An isoleucine sits in a loop on the target, with a tyrosine on one side and a glycine and a valine on the other. That loop and the helices around it form the site explored here, on a peptidoglycan binding-like domain-containing protein from Streptomyces.

Target sequence: MLREGDSGPEVVELQQRLTQLLQYIGVADGKYDAGLRRIVSSYQDQHDITGDPDGVYGENTRRDLESRTDEP

The starting design was a helical minibinder of 91 residues: SKKEKEKFIKKVKKAIKKVIQKFEKKDPSLRSDEEFQEAEEEIAAALRKVLSMKSKDEVYESLMDFLEELAKDHPEIAEEIMDEVEKAYNS

Every structure and outcome below was computed, and none was measured. Each mutant was built on and compared with the baseline, the best design up to that point.

## Mutant 1: E41S and A44S

E41S and A44S changed the binder's third helix. The starting design had no reliable pose, so neither old residue had known contacts. The mutant was predicted to associate less readily with the target. It could not be placed reliably either, leaving no structural explanation.

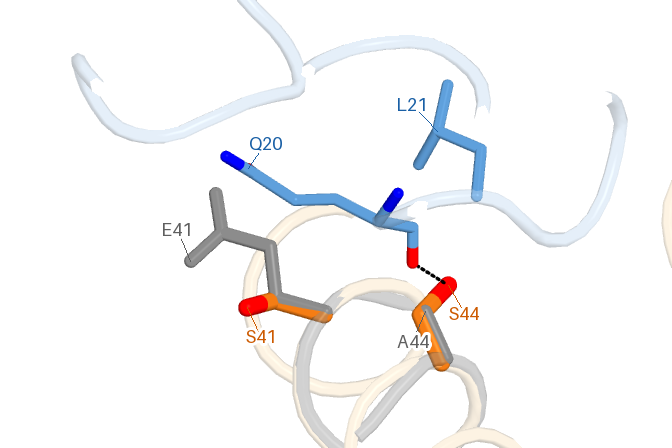
E41S and A44S in a superposition near target Gln20 and Leu21, with old side chains gray, new ones orange and target residues blue. Each close-up shows one of several predicted models, with close polar atoms joined by dashes; the discussion ignores those that don't recur across predictions.

## Mutant 2: Q21H

Q21H replaced a first-helix glutamine whose contacts were likewise unknown. With this substitution, the complex was expected to be more stable, and it became the baseline. A credible pose emerged with His21 against target Val27, perhaps because the flat ring suited that nonpolar side chain.

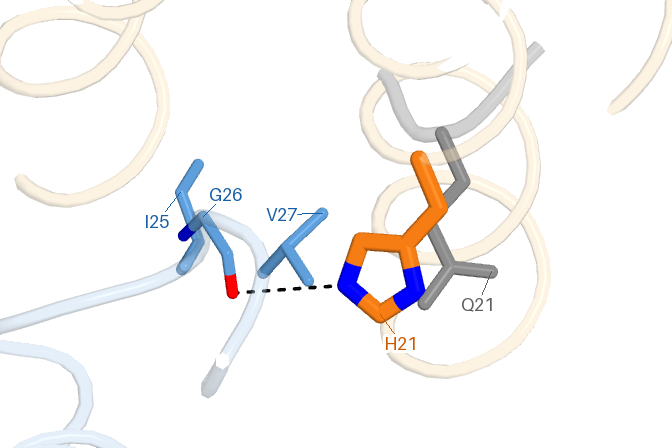
Q21H beside target Ile25, Gly26 and Val27.

## Mutant 3: E24Q and E40Q

E24Q and E40Q neutralized Glu24, which grazed target Val27 from the first helix, and Glu40, which rested on target Ile25 from the third. Predicted binding strength grew greatly, and both were kept.

The glutamines only brushed the target, Gln24 at Asp33 and Gln40 at Ile25. Meanwhile, binder Lys17 met target Gly26, and binder Arg31 met target Lys31 and Asp33. Shedding negative charge may have helped against an acidic target, though neither substitution was tested alone.

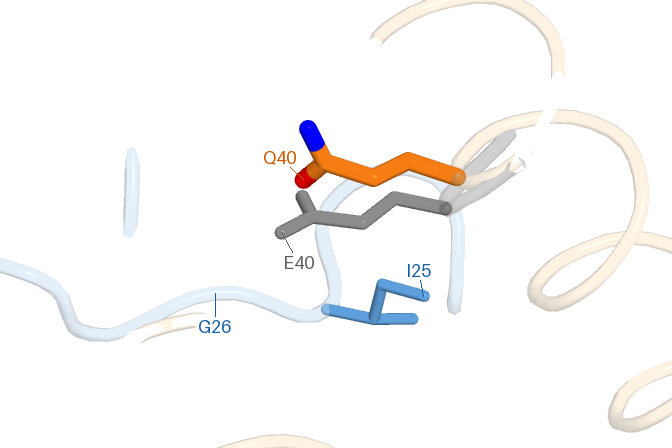
E40Q beside target Ile25 and Gly26.

## Mutant 4: E38L

E38L replaced a third-helix glutamate that hardly reached target Arg38. Predicted affinity went up, and the substitution was carried forward.

Leu38 packed against that arginine, whose long side chain offers a greasy surface as well as a charge. Binder Lys13 and Arg31 also gained hydrogen bonds to the target backbone at Thr19 and Lys31, respectively, while binder Lys17 shifted to target Ile25. The benefit may have come partly from this resettling.

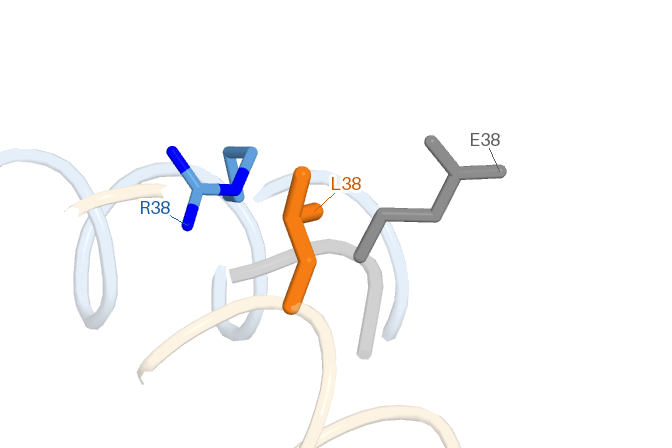
E38L beside target Arg38.

## Mutant 5: K13Q and A44M

K13Q replaced a first-helix lysine that hydrogen-bonded to the backbone of target Thr19 and lay against Thr19 and Leu22. A44M enlarged an alanine resting on target Ile25. In the model, the complex was strongly destabilized.

Gln13 kept only Leu22. Met44 spread across target Leu22, Tyr24 and Ile25, but binder Leu47 lost its hold on Leu22. Crowding, the missing hydrogen bond or both could have been responsible.

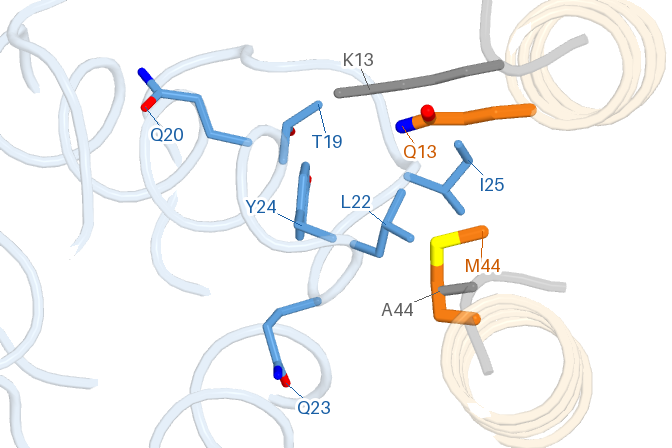
K13Q and A44M near target Thr19, Leu22, Tyr24 and Ile25.

## Mutant 6: I9L

I9L changed a first-helix residue with no lasting target contact. The mutant was predicted to associate less readily than the baseline. Leu9 also stayed clear of the target, yet the hydrogen bonds from binder Lys13 and Arg31 to the target backbone disappeared. Altered packing within the binder may have shifted the interface.

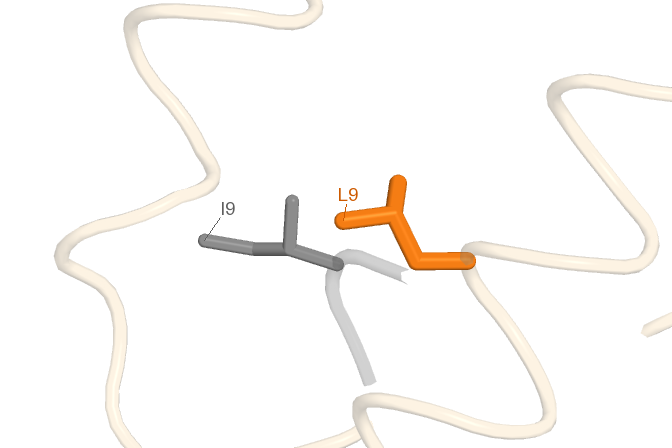
I9L, with no target residue near enough to draw.

## Mutant 7: E41R

E41R reversed the charge of a residue that formed a salt bridge with target Arg38 and packed against target Ile39. The complex was expected to be far less stable, and no dependable pose remained. Repulsion between the new arginine and the target's was a likely cause.

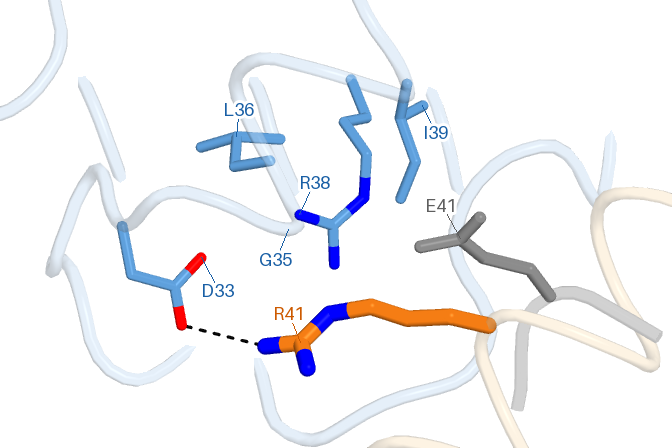
E41R near target Asp33, Arg38 and Ile39.

## Mutant 8: R48H

R48H replaced a third-helix arginine that hydrogen-bonded to the backbone of target Leu22 and lay along Leu22 and Gln23. Computed binding strength shrank sharply, and the mutant could not be placed with confidence. Histidine probably lacked the reach to reproduce those contacts.

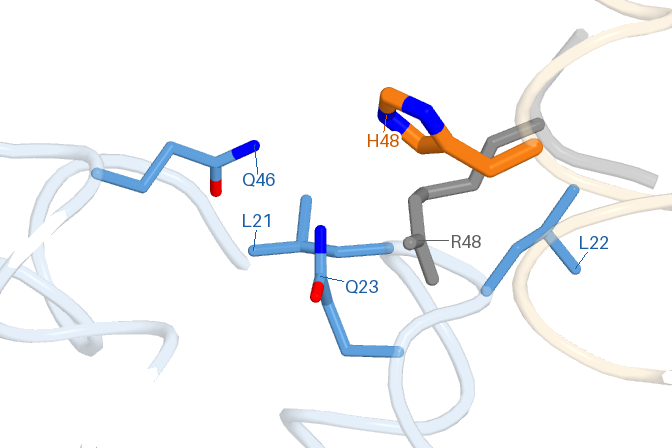
R48H near target Leu22 and Gln23.

## Mutant 9: H21G

H21G removed the ring that rested on target Val27. Predicted affinity held roughly steady, and the baseline kept histidine. Gly21 scarcely touched the valine, so the ring's packing seemed dispensable. The earlier gain at this position may have owed more to removing glutamine.

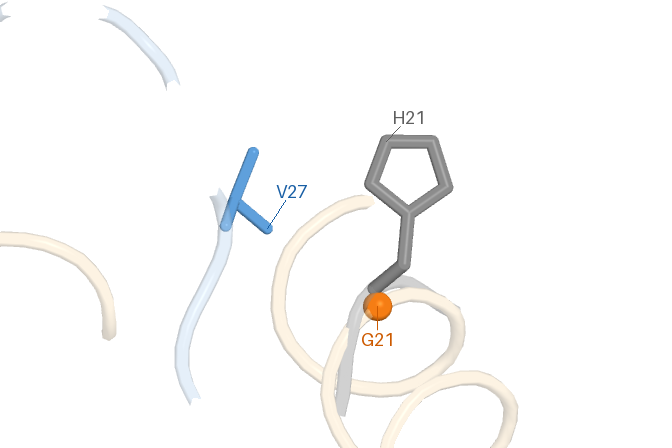
H21G beside target Val27.

## Mutant 10: Q40R and E41D

Q40R replaced the glutamine now packed against target Ile25, while E41D shortened the glutamate touching target Arg38 and Ile39. The modeled complex was greatly destabilized.

Arg40 hydrogen-bonded to target Tyr24 and the backbone of Ile25, and Asp41 kept the salt bridge but lost Ile39. Binder Arg31 lost its bonds to target Lys31 and Asp33. The new hydrogen bonds apparently failed to offset these losses, though neither substitution could be singled out.

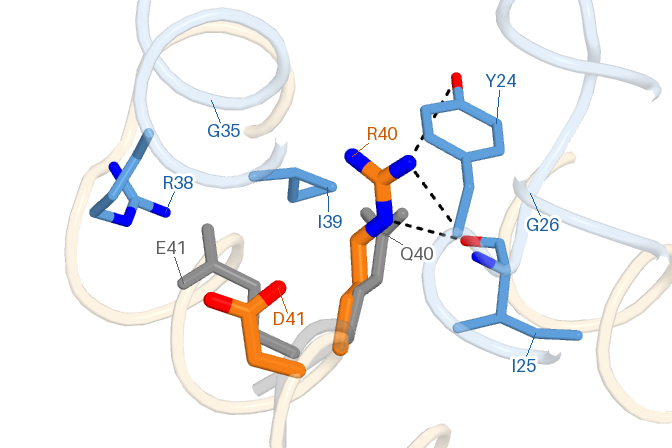
Q40R and E41D near target Tyr24, Ile25, Arg38 and Ile39.

## Mutant 11: R48Q

R48Q put a neutral polar side chain in place of the arginine spanning target Leu22 and Gln23. The mutant was predicted to associate far less readily.

Gln48 preserved the hydrogen bond and packing at Leu22 but no longer covered Gln23. Binder Leu47 also left Leu22, and binder Lys13 lost its hydrogen bond. Arginine's length or charge seemed to matter beyond its backbone bond.

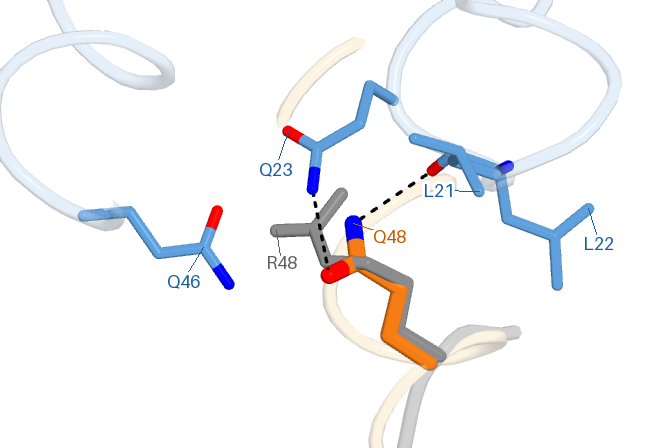
R48Q near target Leu22 and Gln23.

## Mutant 12: R48Y

R48Y placed a large aromatic residue where arginine had gripped target Leu22 and Gln23. The complex was expected to be much less stable, with no trustworthy pose. Bulk alone apparently could not stand in for a flexible, positively charged side chain.

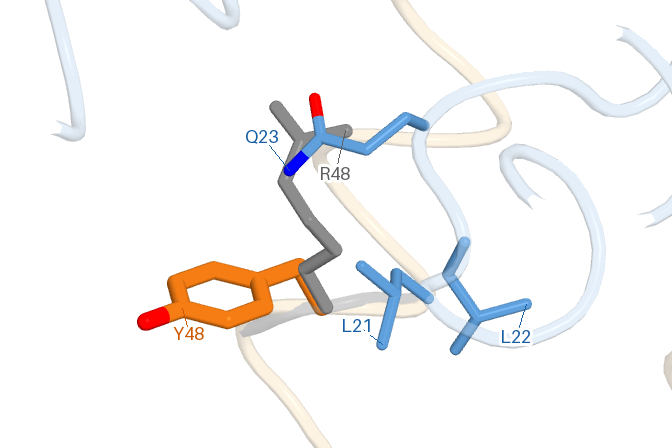
R48Y in a superposition near target Leu21, Leu22 and Gln23.

## Mutant 13: E41S

E41S, this time alone, trimmed the glutamate contacting target Arg38 and Ile39. Predicted binding strength fell. Ser41 made no salt bridge and only skimmed Ile39, so it was probably too small. New contacts from binder Ile16 and Ile43 to target Ile25 did not compensate.

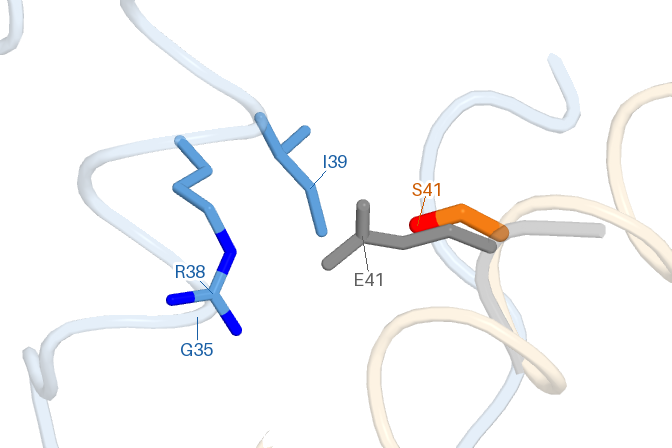
E41S near target Arg38 and Ile39.

## Mutant 14: L51N

L51N replaced a third-helix leucine packed against target Leu22. Computed affinity went down steeply, and the pose became uncertain. A polar amide was presumably a poor partner for the target's nonpolar leucine.

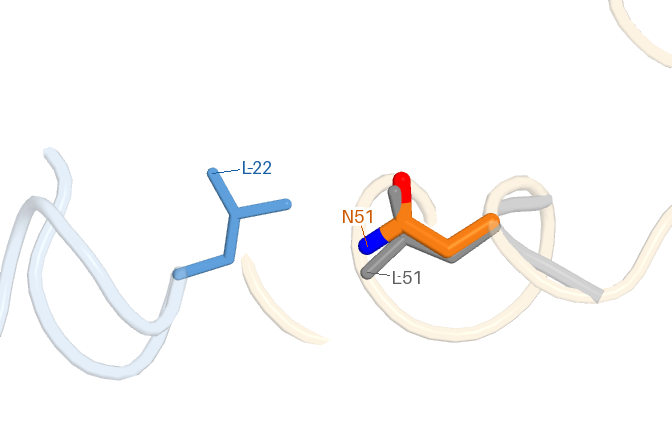
L51N in a superposition beside target Leu22.

## Mutant 15: E41K and A44Q

E41K replaced the glutamate paired with target Arg38, and A44Q the alanine on target Ile25. In the model, the complex was severely destabilized and had no reliable pose. Lysine may have repelled Arg38 and glutamine may have crowded Ile25, but their effects could not be separated.

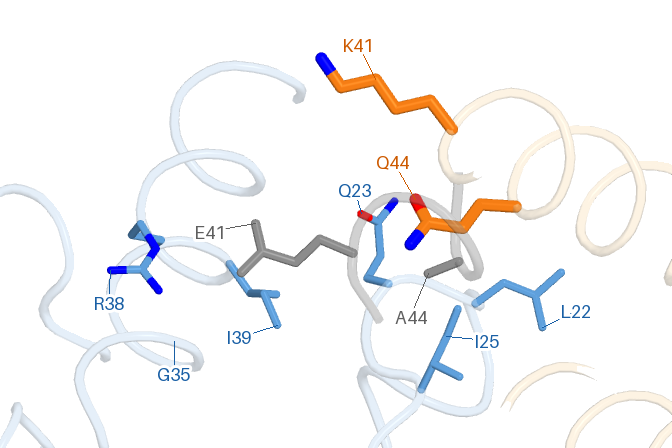
E41K and A44Q near target Leu22, Ile25, Arg38 and Ile39.

## Mutant 16: E41L

E41L removed the charge from the residue contacting target Arg38 and Ile39. The mutant was predicted to associate about as readily as the baseline, which kept glutamate.

Leu41 packed against both target residues, and binder Glu34 picked up a salt bridge to Arg38. Position 41 thus seemed to need enough reach to cover Ile39 without bringing a positive charge, and its own salt bridge looked replaceable.

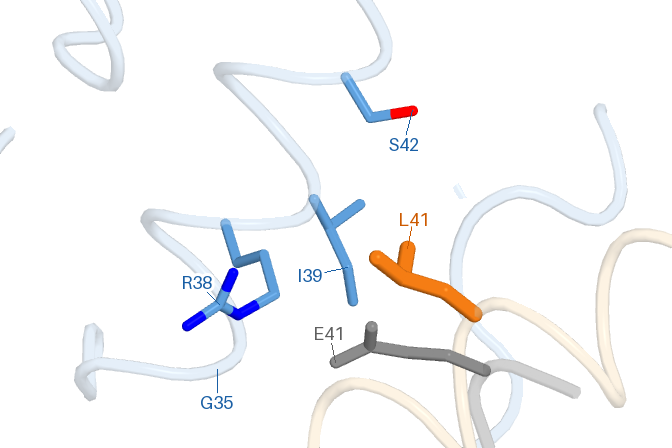
E41L near target Arg38 and Ile39.

## Mutant 17: K17I

K17I replaced a first-helix lysine lying against target Thr19 and Ile25. The complex was expected to be far more stable, and this became the baseline.

Ile17 touched target Thr19, Ile25, Gly26 and Val27 only lightly. However, binder Ile20 now packed against Gly26, and binder Gln40 traded its packing on Ile25 for a hydrogen bond to that residue's backbone. A compact, nonpolar side chain may have let its neighbors settle onto the loop.

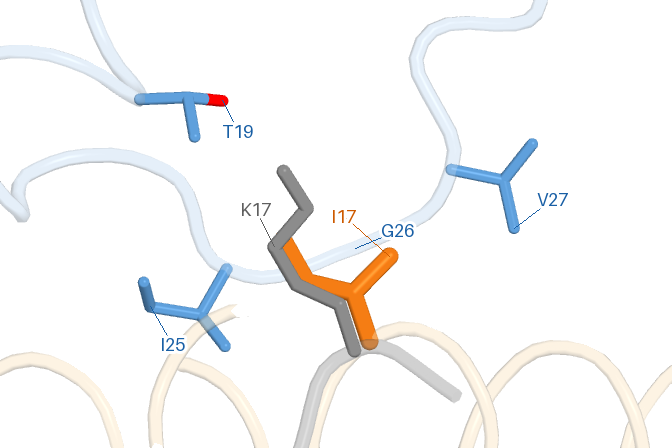
K17I near target Thr19, Ile25, Gly26 and Val27.

## Mutant 18: I20K and L38F

I20K replaced the first-helix isoleucine covering target Ile25 and Gly26, and L38F enlarged a leucine that by now only grazed target Arg38. Predicted binding strength dropped sharply, and no convincing pose survived. A charge against the nonpolar loop was a plausible cause, though phenylalanine could also have contributed.

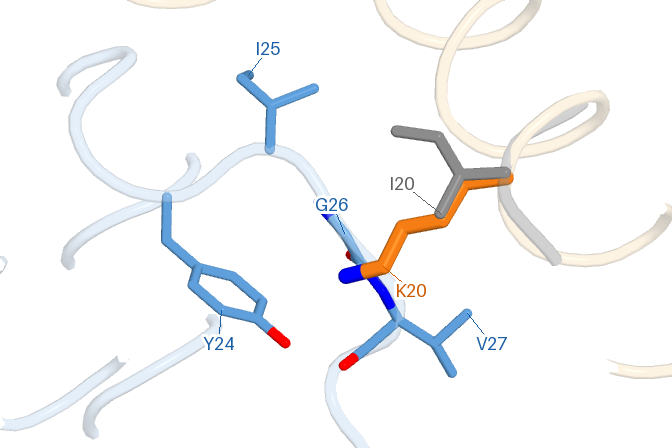
I20K in a superposition near target Tyr24, Ile25, Gly26 and Val27.

## What the target wants

The best design was mutant 17, carrying K17I, Q21H, E24Q, E38L and E40Q. It had a confidently modeled interface and was predicted to bind far better than the start.

Final sequence: SKKEKEKFIKKVKKAIIKVIHKFQKKDPSLRSDEEFQLAQEEIAAALRKVLSMKSKDEVYESLMDFLEELAKDHPEIAEEIMDEVEKAYNS

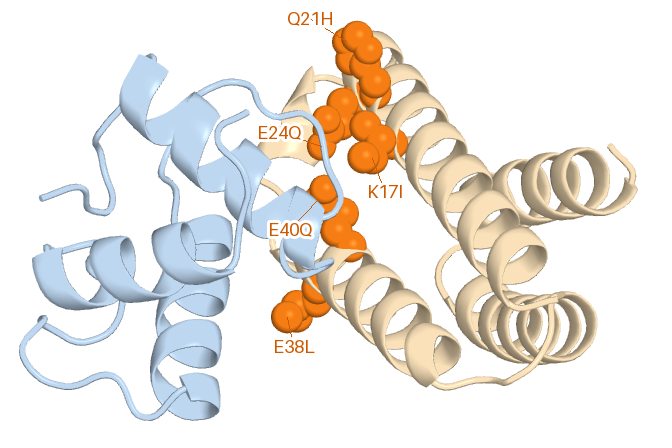
The final complex, with the target pale blue, the binder pale orange and side chains that differ from the start as orange spheres.

The predictions favored nonpolar cover for target Leu22 and Ile25, supplied by binder Ile20, Ala44, Leu47 and Leu51 along with the stem of Lys13. They also preferred isoleucine to lysine at binder position 17, and leucine to glutamate at 38.

Polar contacts surrounded that patch. Binder Arg48 and Gln40 hydrogen-bonded to the target backbone at Leu22 and Ile25, respectively. Binder Arg31 formed salt bridges with target Asp29 and Asp33, and binder Gln37 hydrogen-bonded to target Asp33 and Arg38. Binder position 41 did best with glutamate or leucine reaching target Arg38 and Ile39, while position 21 tolerated even glycine.

The predictions argued against replacing binder Arg48, making position 51 polar, or putting a positive or very small residue at 41. Enlarging Ala44, charging position 20 and restoring glutamates at 24 and 40 also looked unfavorable, although that evidence came only from paired substitutions.